# A nanobody against DofA, swap by swap

The target is the DofA protein from Archangiaceae, and the sequence used here may be a single domain of it. The binding site combines a helical surface, a stretch of strand and a loop near the N-terminus. The binder is a 120-residue nanobody (VHH).

Target sequence: MFATATTTTTIPVAPPNFKTALINRVFFIRWEQPPSPQEIQLVTMRFRESYEAHRQQLCVVIVTGAKARVPNGDQRKALFKMLEDHRKYICELHLLMEGNELQHNLQRIIASAQLIVTRIYDSNYARLHKAPEDIAPFLTSRLKADGHRIIHDARLLGVFH

Starting nanobody: EVQLVESGGGLVQPGGSLTLSCAASGSVSRIYNMAWYRQAPGKKRELVAEINRGGSAVYMDSVKGRFTISRDNAKNSVYLQMNSLRAEDTAVYYCAANVSLRGAGPMDHWGQGTLVTVSS

This is the structural model for those sequences.
Amino acid sequence: MFATATTTTTIPVAPPNFKTALINRVFFIRWEQPPSPQEIQLVTMRFRESYEAHRQQLCVVIVTGAKARVPNGDQRKALFKMLEDHRKYICELHLLMEGNELQHNLQRIIASAQLIVTRIYDSNYARLHKAPEDIAPFLTSRLKADGHRIIHDARLLGVFH
Amino acid sequence: EVQLVESGGGLVQPGGSLTLSCAASGSVSRIYNMAWYRQAPGKKRELVAEINRGGSAVYMDSVKGRFTISRDNAKNSVYLQMNSLRAEDTAVYYCAANVSLRGAGPMDHWGQGTLVTVSS
């Protein structure tokens, strides 16, 4: 019997600065560095598509990678505008900054995020977390779903490290 | 399960125009987003434009105002109209599609690519 040899050559795609995933009604965004305006537009487009797939509010989880630079003023304004433009489509907002708490850049990013969570939003809507597993009970309560499975699946997809 | 076939590449002079086409076949009813990527010699593949089912599009900054992505949902096809072409637009252009919103990566399916050369 003759074997047919087929060769498929796939050219690697440059790693993106961001990843998105939709699991249940949870939209995950992971940034390695503060996003560009183009990247915010792409994430927004994917969020809106995800909302249309459910036609219900989505929980949003935003993960910042451990090596992220501190966002500048324009980058912070753009990220906040993205969140405010979509506020009515989001049931809960969960923020997670990966990395060592002793890192000075991480401390500054956390301080900025904490200010947004406490001064602009309220704790029933937005929360800052230290670990992905801390998010799971909120998802379970909000979605009546297995929040730990959702977080596990997100990790397998590379949302968390 | 989804196959993507690009066409329309070729040699064009600076300032010229070219239209790339990509037809999807197979399990096409589940395609959400379609995109064009490009890879110049010695560089990594980069996103040029992405379009959702509703026709909303995002462009890389260097092509805004010159390139237009569009799609025909009935034909499961995506197009890239490239105007005011420059030498730096020379690359292999790849069509891509997502069939699942669950994936964490940029795109699920890729075409074989079509070469665009911008040269005097």

The target's helices contribute Gln38, Gln41, Leu42, Met45, Arg46, Glu49, Ser50, Ala53, Asp153 and Leu157. Its strand runs from Phe18 to Ile23, and its loop supplies Ile11, Val13, Ala14 and Pro16. Numbering is sequential along each chain and follows no antibody scheme.

All structures and binding effects here are computed estimates that await experimental confirmation. Each variant is made from the best design so far, called the current lead, and compared with it.

## CDR and helix contacts around target Met45 and Glu49

The first variant pairs p.Glu50Tyr in CDR2 with p.Asn98Glu in CDR3. Binder Glu50 rests against target Leu42 and Met45 and forms a salt bridge with target Arg46, which binder Asn98 only grazes. Here's what the pair does to this binder: it lowers predicted affinity, and the starting design remains the current lead. The variant cannot be placed reliably on the target. Losing the salt bridge is a plausible cause, although the effects of the two swaps cannot be separated.

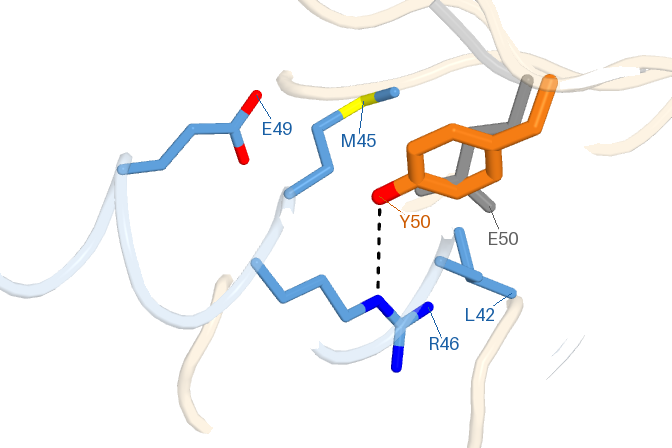
Binder p.Glu50Tyr, with the old side chain in gray, the new one in orange and target Leu42, Met45, Arg46 and Glu49 in blue. Dashes in these pictures mark polar contacts in a single prediction; the text counts only contacts that most of the models share.

In CDR1, p.Tyr32Phe removes the hydroxyl from a ring that lies against target Glu49. The swap makes modelled binding weaker and is dropped. No dependable pose emerges, so it is only an inference that the polar tip of tyrosine suits this charged neighborhood better than a bare ring.

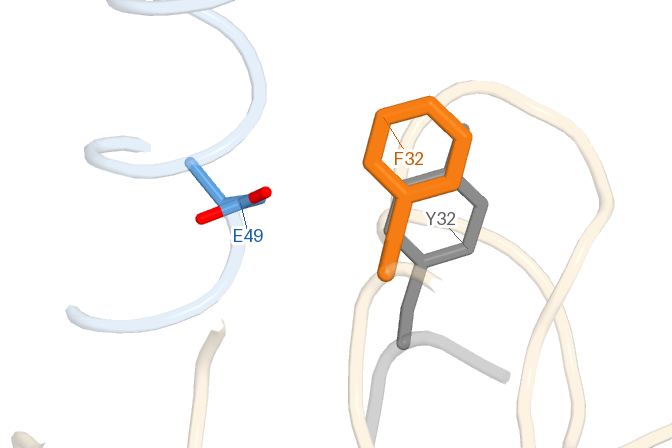
Binder p.Tyr32Phe beside target Glu49.

The next variant combines p.Val58Ala in CDR2 with p.Leu101Val in CDR3. Binder Val58 sits against target Gln41, Leu42 and Met45. Binder Leu101 contacts target Leu22 and Glu49, and shares a main-chain hydrogen bond with Leu22. There is reason to expect that these swaps make binding weaker, so neither is kept. The new contacts are uncertain. Both side chains shrink, and either could give up useful hydrophobic packing.

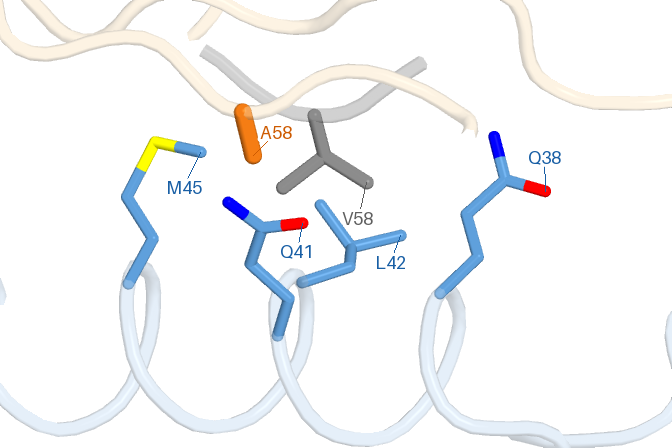
Binder p.Val58Ala with target Gln38, Gln41, Leu42 and Met45.

On its own, p.Val58Pro replaces the same valine over target Gln41, Leu42 and Met45. Predicted binding after this swap: reduced, and the current lead stands. The model settles on no clear arrangement. Proline lacks a backbone NH and restricts the chain, which could distort the binder strand that faces this helix.

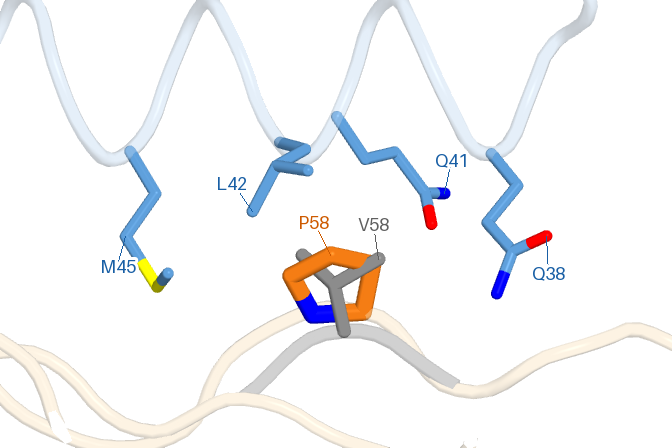
Binder p.Val58Pro laid onto the earlier design's pose, near target Gln38, Gln41, Leu42 and Met45.

Also in CDR2, p.Asn52Arg puts a long, positive side chain where asparagine meets target Met45. Here's what the swap does in the model: it lowers affinity, so it is set aside. Where the arginine ends up is unclear. There may be too little room for it against the helix, and methionine offers its charge no partner.

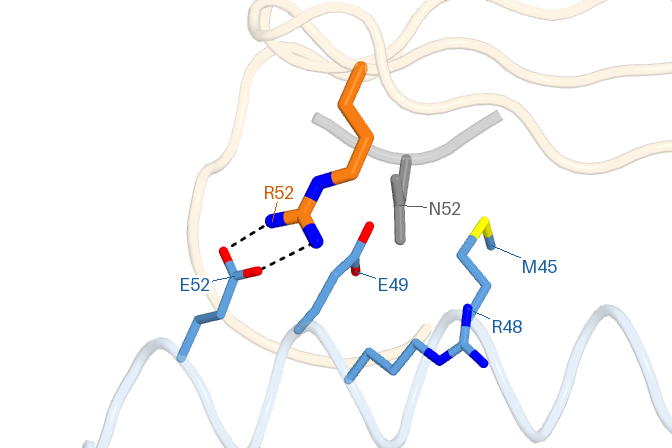
Binder p.Asn52Arg with target Met45, Arg48, Glu49 and Glu52.

One position along, p.Arg53Asn replaces a binder arginine that only brushes target Glu49. This makes computed binding weaker, and Arg53 stays. There is no trustworthy structure to inspect, but a positive charge near the glutamate may help even with little direct contact.

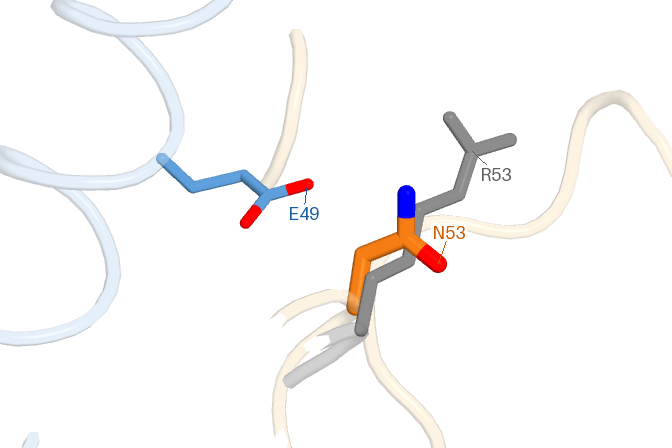
Binder p.Arg53Asn superimposed on the earlier design's pose, beside target Glu49.

Another variant joins p.Tyr32His to p.Val58Asn, changing the ring against target Glu49 and the valine against target Gln41, Leu42 and Met45. There is reason to expect weaker binding from this pair, and it is not carried forward. Its placement is unresolved. A polar amide may be a poor substitute for valine over leucine and methionine, but the histidine could equally be responsible.

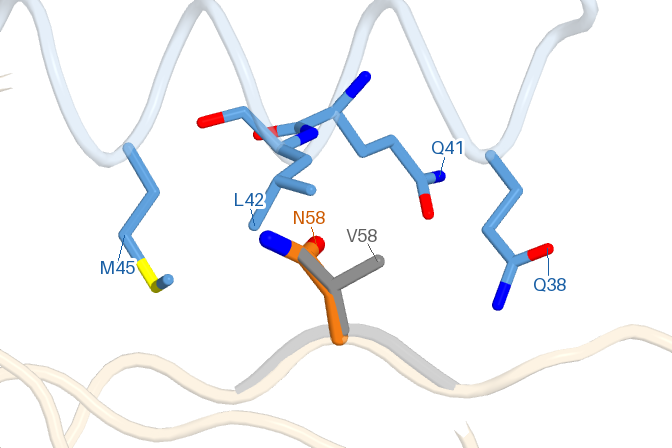
Binder p.Val58Asn laid onto the earlier design's pose, with target Gln38, Gln41, Leu42 and Met45.

## CDR3 beside target Leu157

The swaps p.Asn33Asp in CDR1 and p.Ala104Gly in CDR3 come together. Binder Asn33 lightly touches target Met45, Arg46 and Glu49, while binder Ala104 leans on target Leu157. Expected binding after both swaps: reduced, leaving the current lead in place. The bound geometry is too uncertain to read. Aspartate might be repelled by target Glu49, or glycine might cost a small contact and loosen the loop.

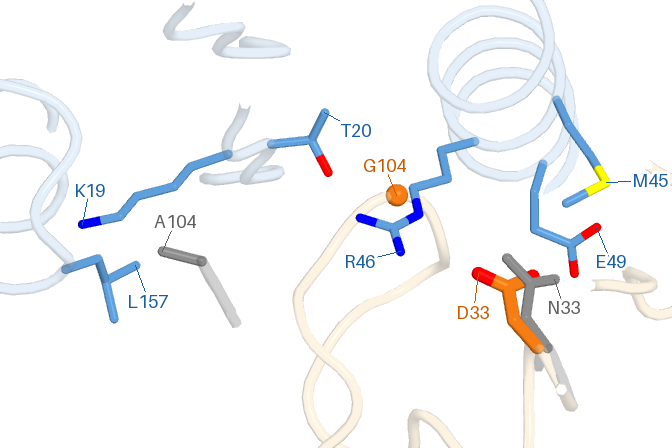
Binder p.Ala104Gly and p.Asn33Asp overlaid on the earlier design's pose, with target Lys19, Thr20, Met45, Arg46, Glu49 and Leu157.

With p.Ala104Gln, the methyl group against target Leu157 becomes a longer, neutral amide. Here's what that does to this binder: it leaves predicted affinity about the same, and the current lead keeps its alanine. No contacts can be assigned with confidence. The position seems to tolerate extra length without profiting from it.

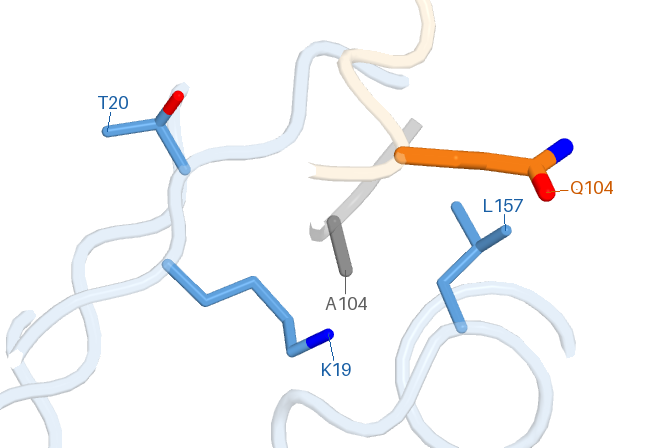
Binder p.Ala104Gln near target Lys19, Thr20 and Leu157.

At the same contact with target Leu157, p.Ala104Arg adds both length and positive charge. It makes predicted binding weaker and is discarded. The model again gives no firm placement. Since glutamine is tolerated, the cost may come from arginine's greater size or from its charge near target Lys19.

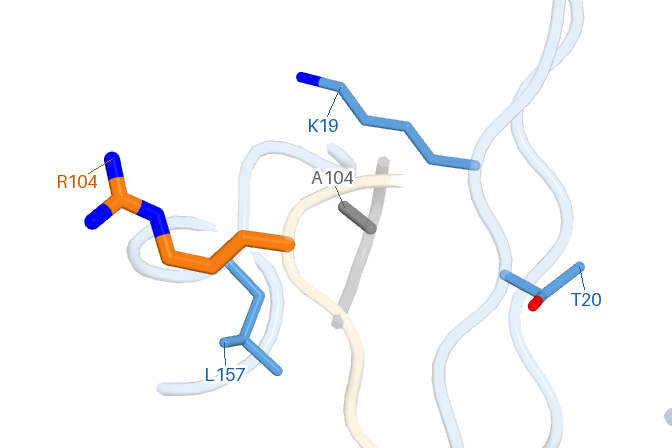
Binder p.Ala104Arg near target Lys19, Thr20 and Leu157.

## CDR2 against the helix

Back in CDR2, p.Val58Gln replaces the valine that covers target Gln41, Leu42 and Met45. There is reason to expect that this makes binding weaker, so valine remains. The glutamine's contacts cannot be established. Together with the earlier variants here, the result suggests a preference for a compact, branched, nonpolar side chain.

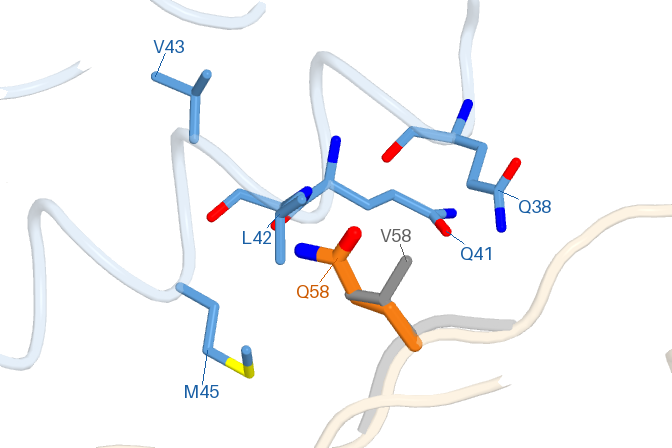
Binder p.Val58Gln laid onto the earlier design's pose, with target Gln38, Gln41, Leu42, Val43 and Met45.

The swap p.Glu50Leu puts a hydrophobic residue in place of the glutamate that touches target Leu42 and Met45 and pairs with Arg46. Modelled binding after the swap: reduced, and Glu50 is retained. No reliable complex is obtained. Leucine could in principle cover the nonpolar residues, but like tyrosine it cannot form the salt bridge, which points to the charge as important.

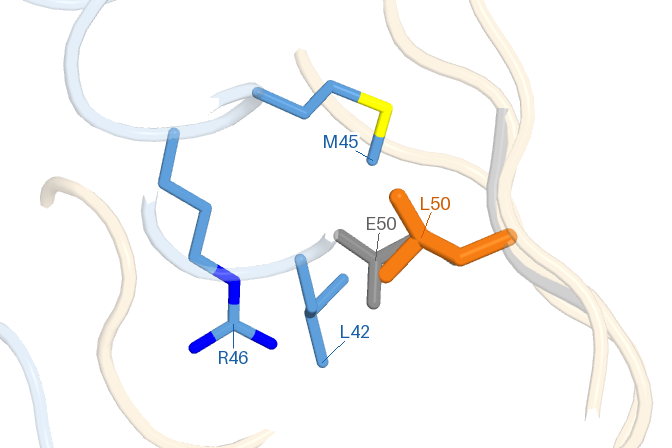
Binder p.Glu50Leu superimposed on the earlier design's pose, with target Leu42, Met45 and Arg46.

Next, p.Asn52Gly removes the binder side chain that lies against target Met45. Here's what it does to this binder: it raises predicted affinity greatly, and the variant becomes the current lead. Gly52 only skims target Met45 and Glu49, but neighboring binder Arg53 gains a backbone hydrogen bond to Glu49. Less bulk and more backbone freedom probably let CDR2 settle against the helix, which also fits the loss seen with arginine at position 52. A side chain can touch the target and still be in the way.

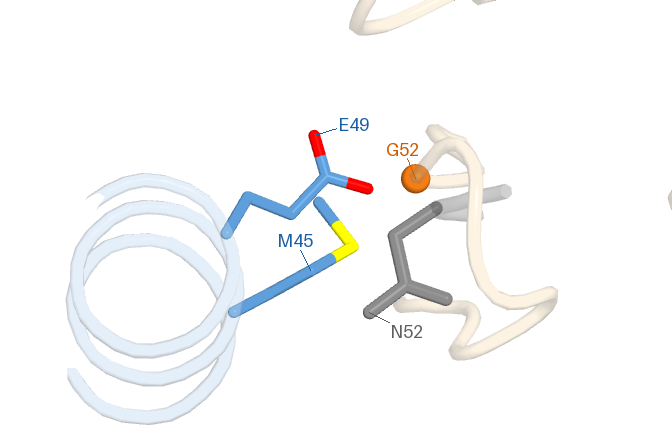
Binder p.Asn52Gly with target Met45 and Glu49.

## CDR3 along the target strand

On the Gly52 background, p.Gly103Asn and p.Gly105Trp add two side chains to CDR3. Binder Gly103 has only glancing contact with target Thr20 and Leu157, as does binder Gly105 with target Arg46. The pair makes computed binding stronger, and both swaps join the current lead. Trp105 lies against target Pro16 and Lys19, while Asn103 finds no lasting partner on the target. An indole suits the proline ring and the aliphatic stem of lysine, so it offers a plausible explanation, but no variant separates its effect from that of Asn103.

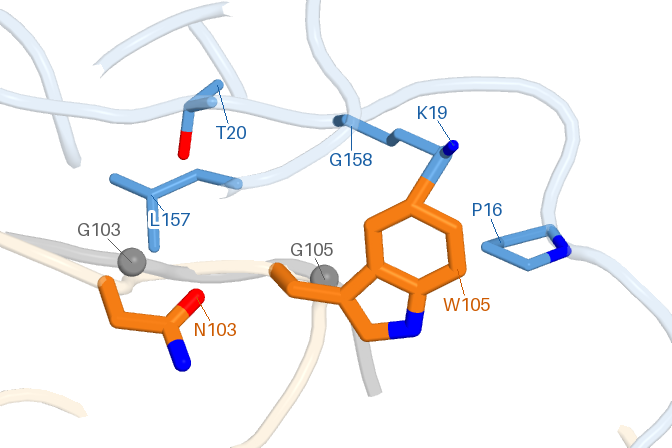
Binder p.Gly105Trp and p.Gly103Asn with target Pro16, Lys19, Thr20, Leu157 and Gly158.

## The flanks of the helical patch

In CDR1, p.Tyr32Arg replaces a tyrosine that, in the current lead, only just reaches target Glu49. There is reason to expect that the swap makes binding weaker, and it is not adopted. Arg32 holds no steady contact with the target, although binder Ser56 now meets target Met45. Placing a positive residue near a glutamate does not guarantee a salt bridge, and the tyrosine may instead matter for the shape of the binder's loops.

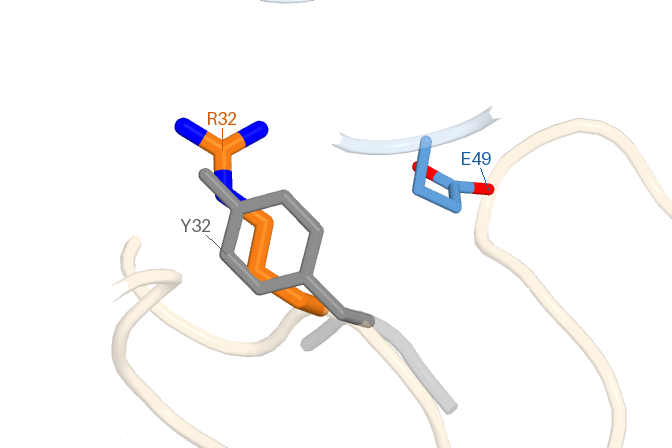
Binder p.Tyr32Arg beside target Glu49.

In CDR2, p.Val58Tyr enlarges a residue that now rests on target Gln41 and Leu42. Predicted binding after this swap: reduced, so the current lead is unchanged. Tyr58 keeps both contacts and reaches target Gln38. Binder Asp61 also gains packing against Gln38, and binder Lys64 gains a hydrogen bond to target Gln41. In CDR3, however, Pro106 loses both its contact with target Pro16 and its backbone hydrogen bond to target Arg46. The larger ring may shift the nanobody, trading valuable CDR3 contacts for lesser local ones.

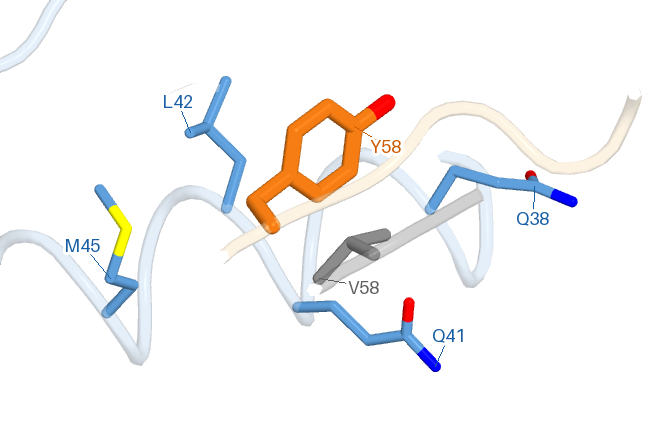
Binder p.Val58Tyr with target Gln38, Gln41, Leu42 and Met45.

The swap p.Tyr32Lys puts a flexible, positive side chain in place of the ring that brushes target Glu49. Here's what it does in the model: it lowers affinity sharply, and Tyr32 stays. Lys32 makes no persistent target contact, and binder Ser56 again settles against target Met45. A structural role for tyrosine would fit every swap at this position, but the contacts do not explain why lysine costs so much more than arginine.

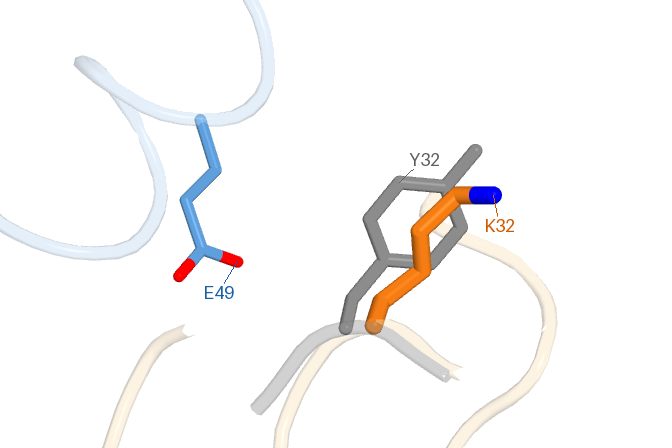
Binder p.Tyr32Lys beside target Glu49.

## The whole interface

The best design overall carries p.Asn52Gly, p.Gly103Asn and p.Gly105Trp. It is predicted to bind far better than the starting nanobody, and its interface is modelled with moderate confidence.

Final nanobody: EVQLVESGGGLVQPGGSLTLSCAASGSVSRIYNMAWYRQAPGKKRELVAEIGRGGSAVYMDSVKGRFTISRDNAKNSVYLQMNSLRAEDTAVYYCAANVSLRNAWPMDHWGQGTLVTVSS

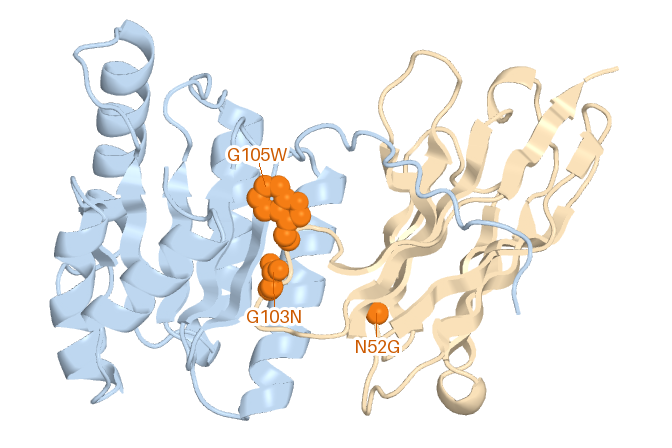
The final complex, with the target in pale blue, the binder in pale orange and the side chains that differ from the start as orange spheres.

On the target's helix, the predictions favor a glutamate at binder position 50, covering target Leu42 and Met45 while pairing with Arg46, and a compact valine at 58 against target Gln41 and Leu42. They favor glycine at binder position 52, the largest gain and the only one traced to a single swap, next to an Arg53 that makes a backbone hydrogen bond to target Glu49. Tyrosine remains preferred at binder position 32 despite its slight contact.

Along the target's strand, the favored CDR3 pairs main chain to main chain, binder Leu101 with target Leu22 and binder Ala104 with target Thr20. Binder Arg102 forms a salt bridge with target Asp153. A large aromatic at 105, introduced together with Asn103, covers target Pro16 and Lys19, and binder Pro106 links target Pro16 and Arg46. The framework contributes too, with binder Lys44, Arg45, Leu47 and Asp61 meeting target Ala14, Val13, Leu42 and Gln38 respectively. Those framework residues, like Arg102 and Pro106, are never swapped, so their value rests on the modelled contacts alone.

The predictions argue against removing the binder's charge at 50 or 53, placing arginine at 52 or 104, exchanging Tyr32 for phenylalanine or a positive residue, and putting proline, a polar amide or a bulky ring at 58. They favor a binder that gives CDR2 room against the helix while keeping its salt bridges and CDR3 backbone hydrogen bonds intact.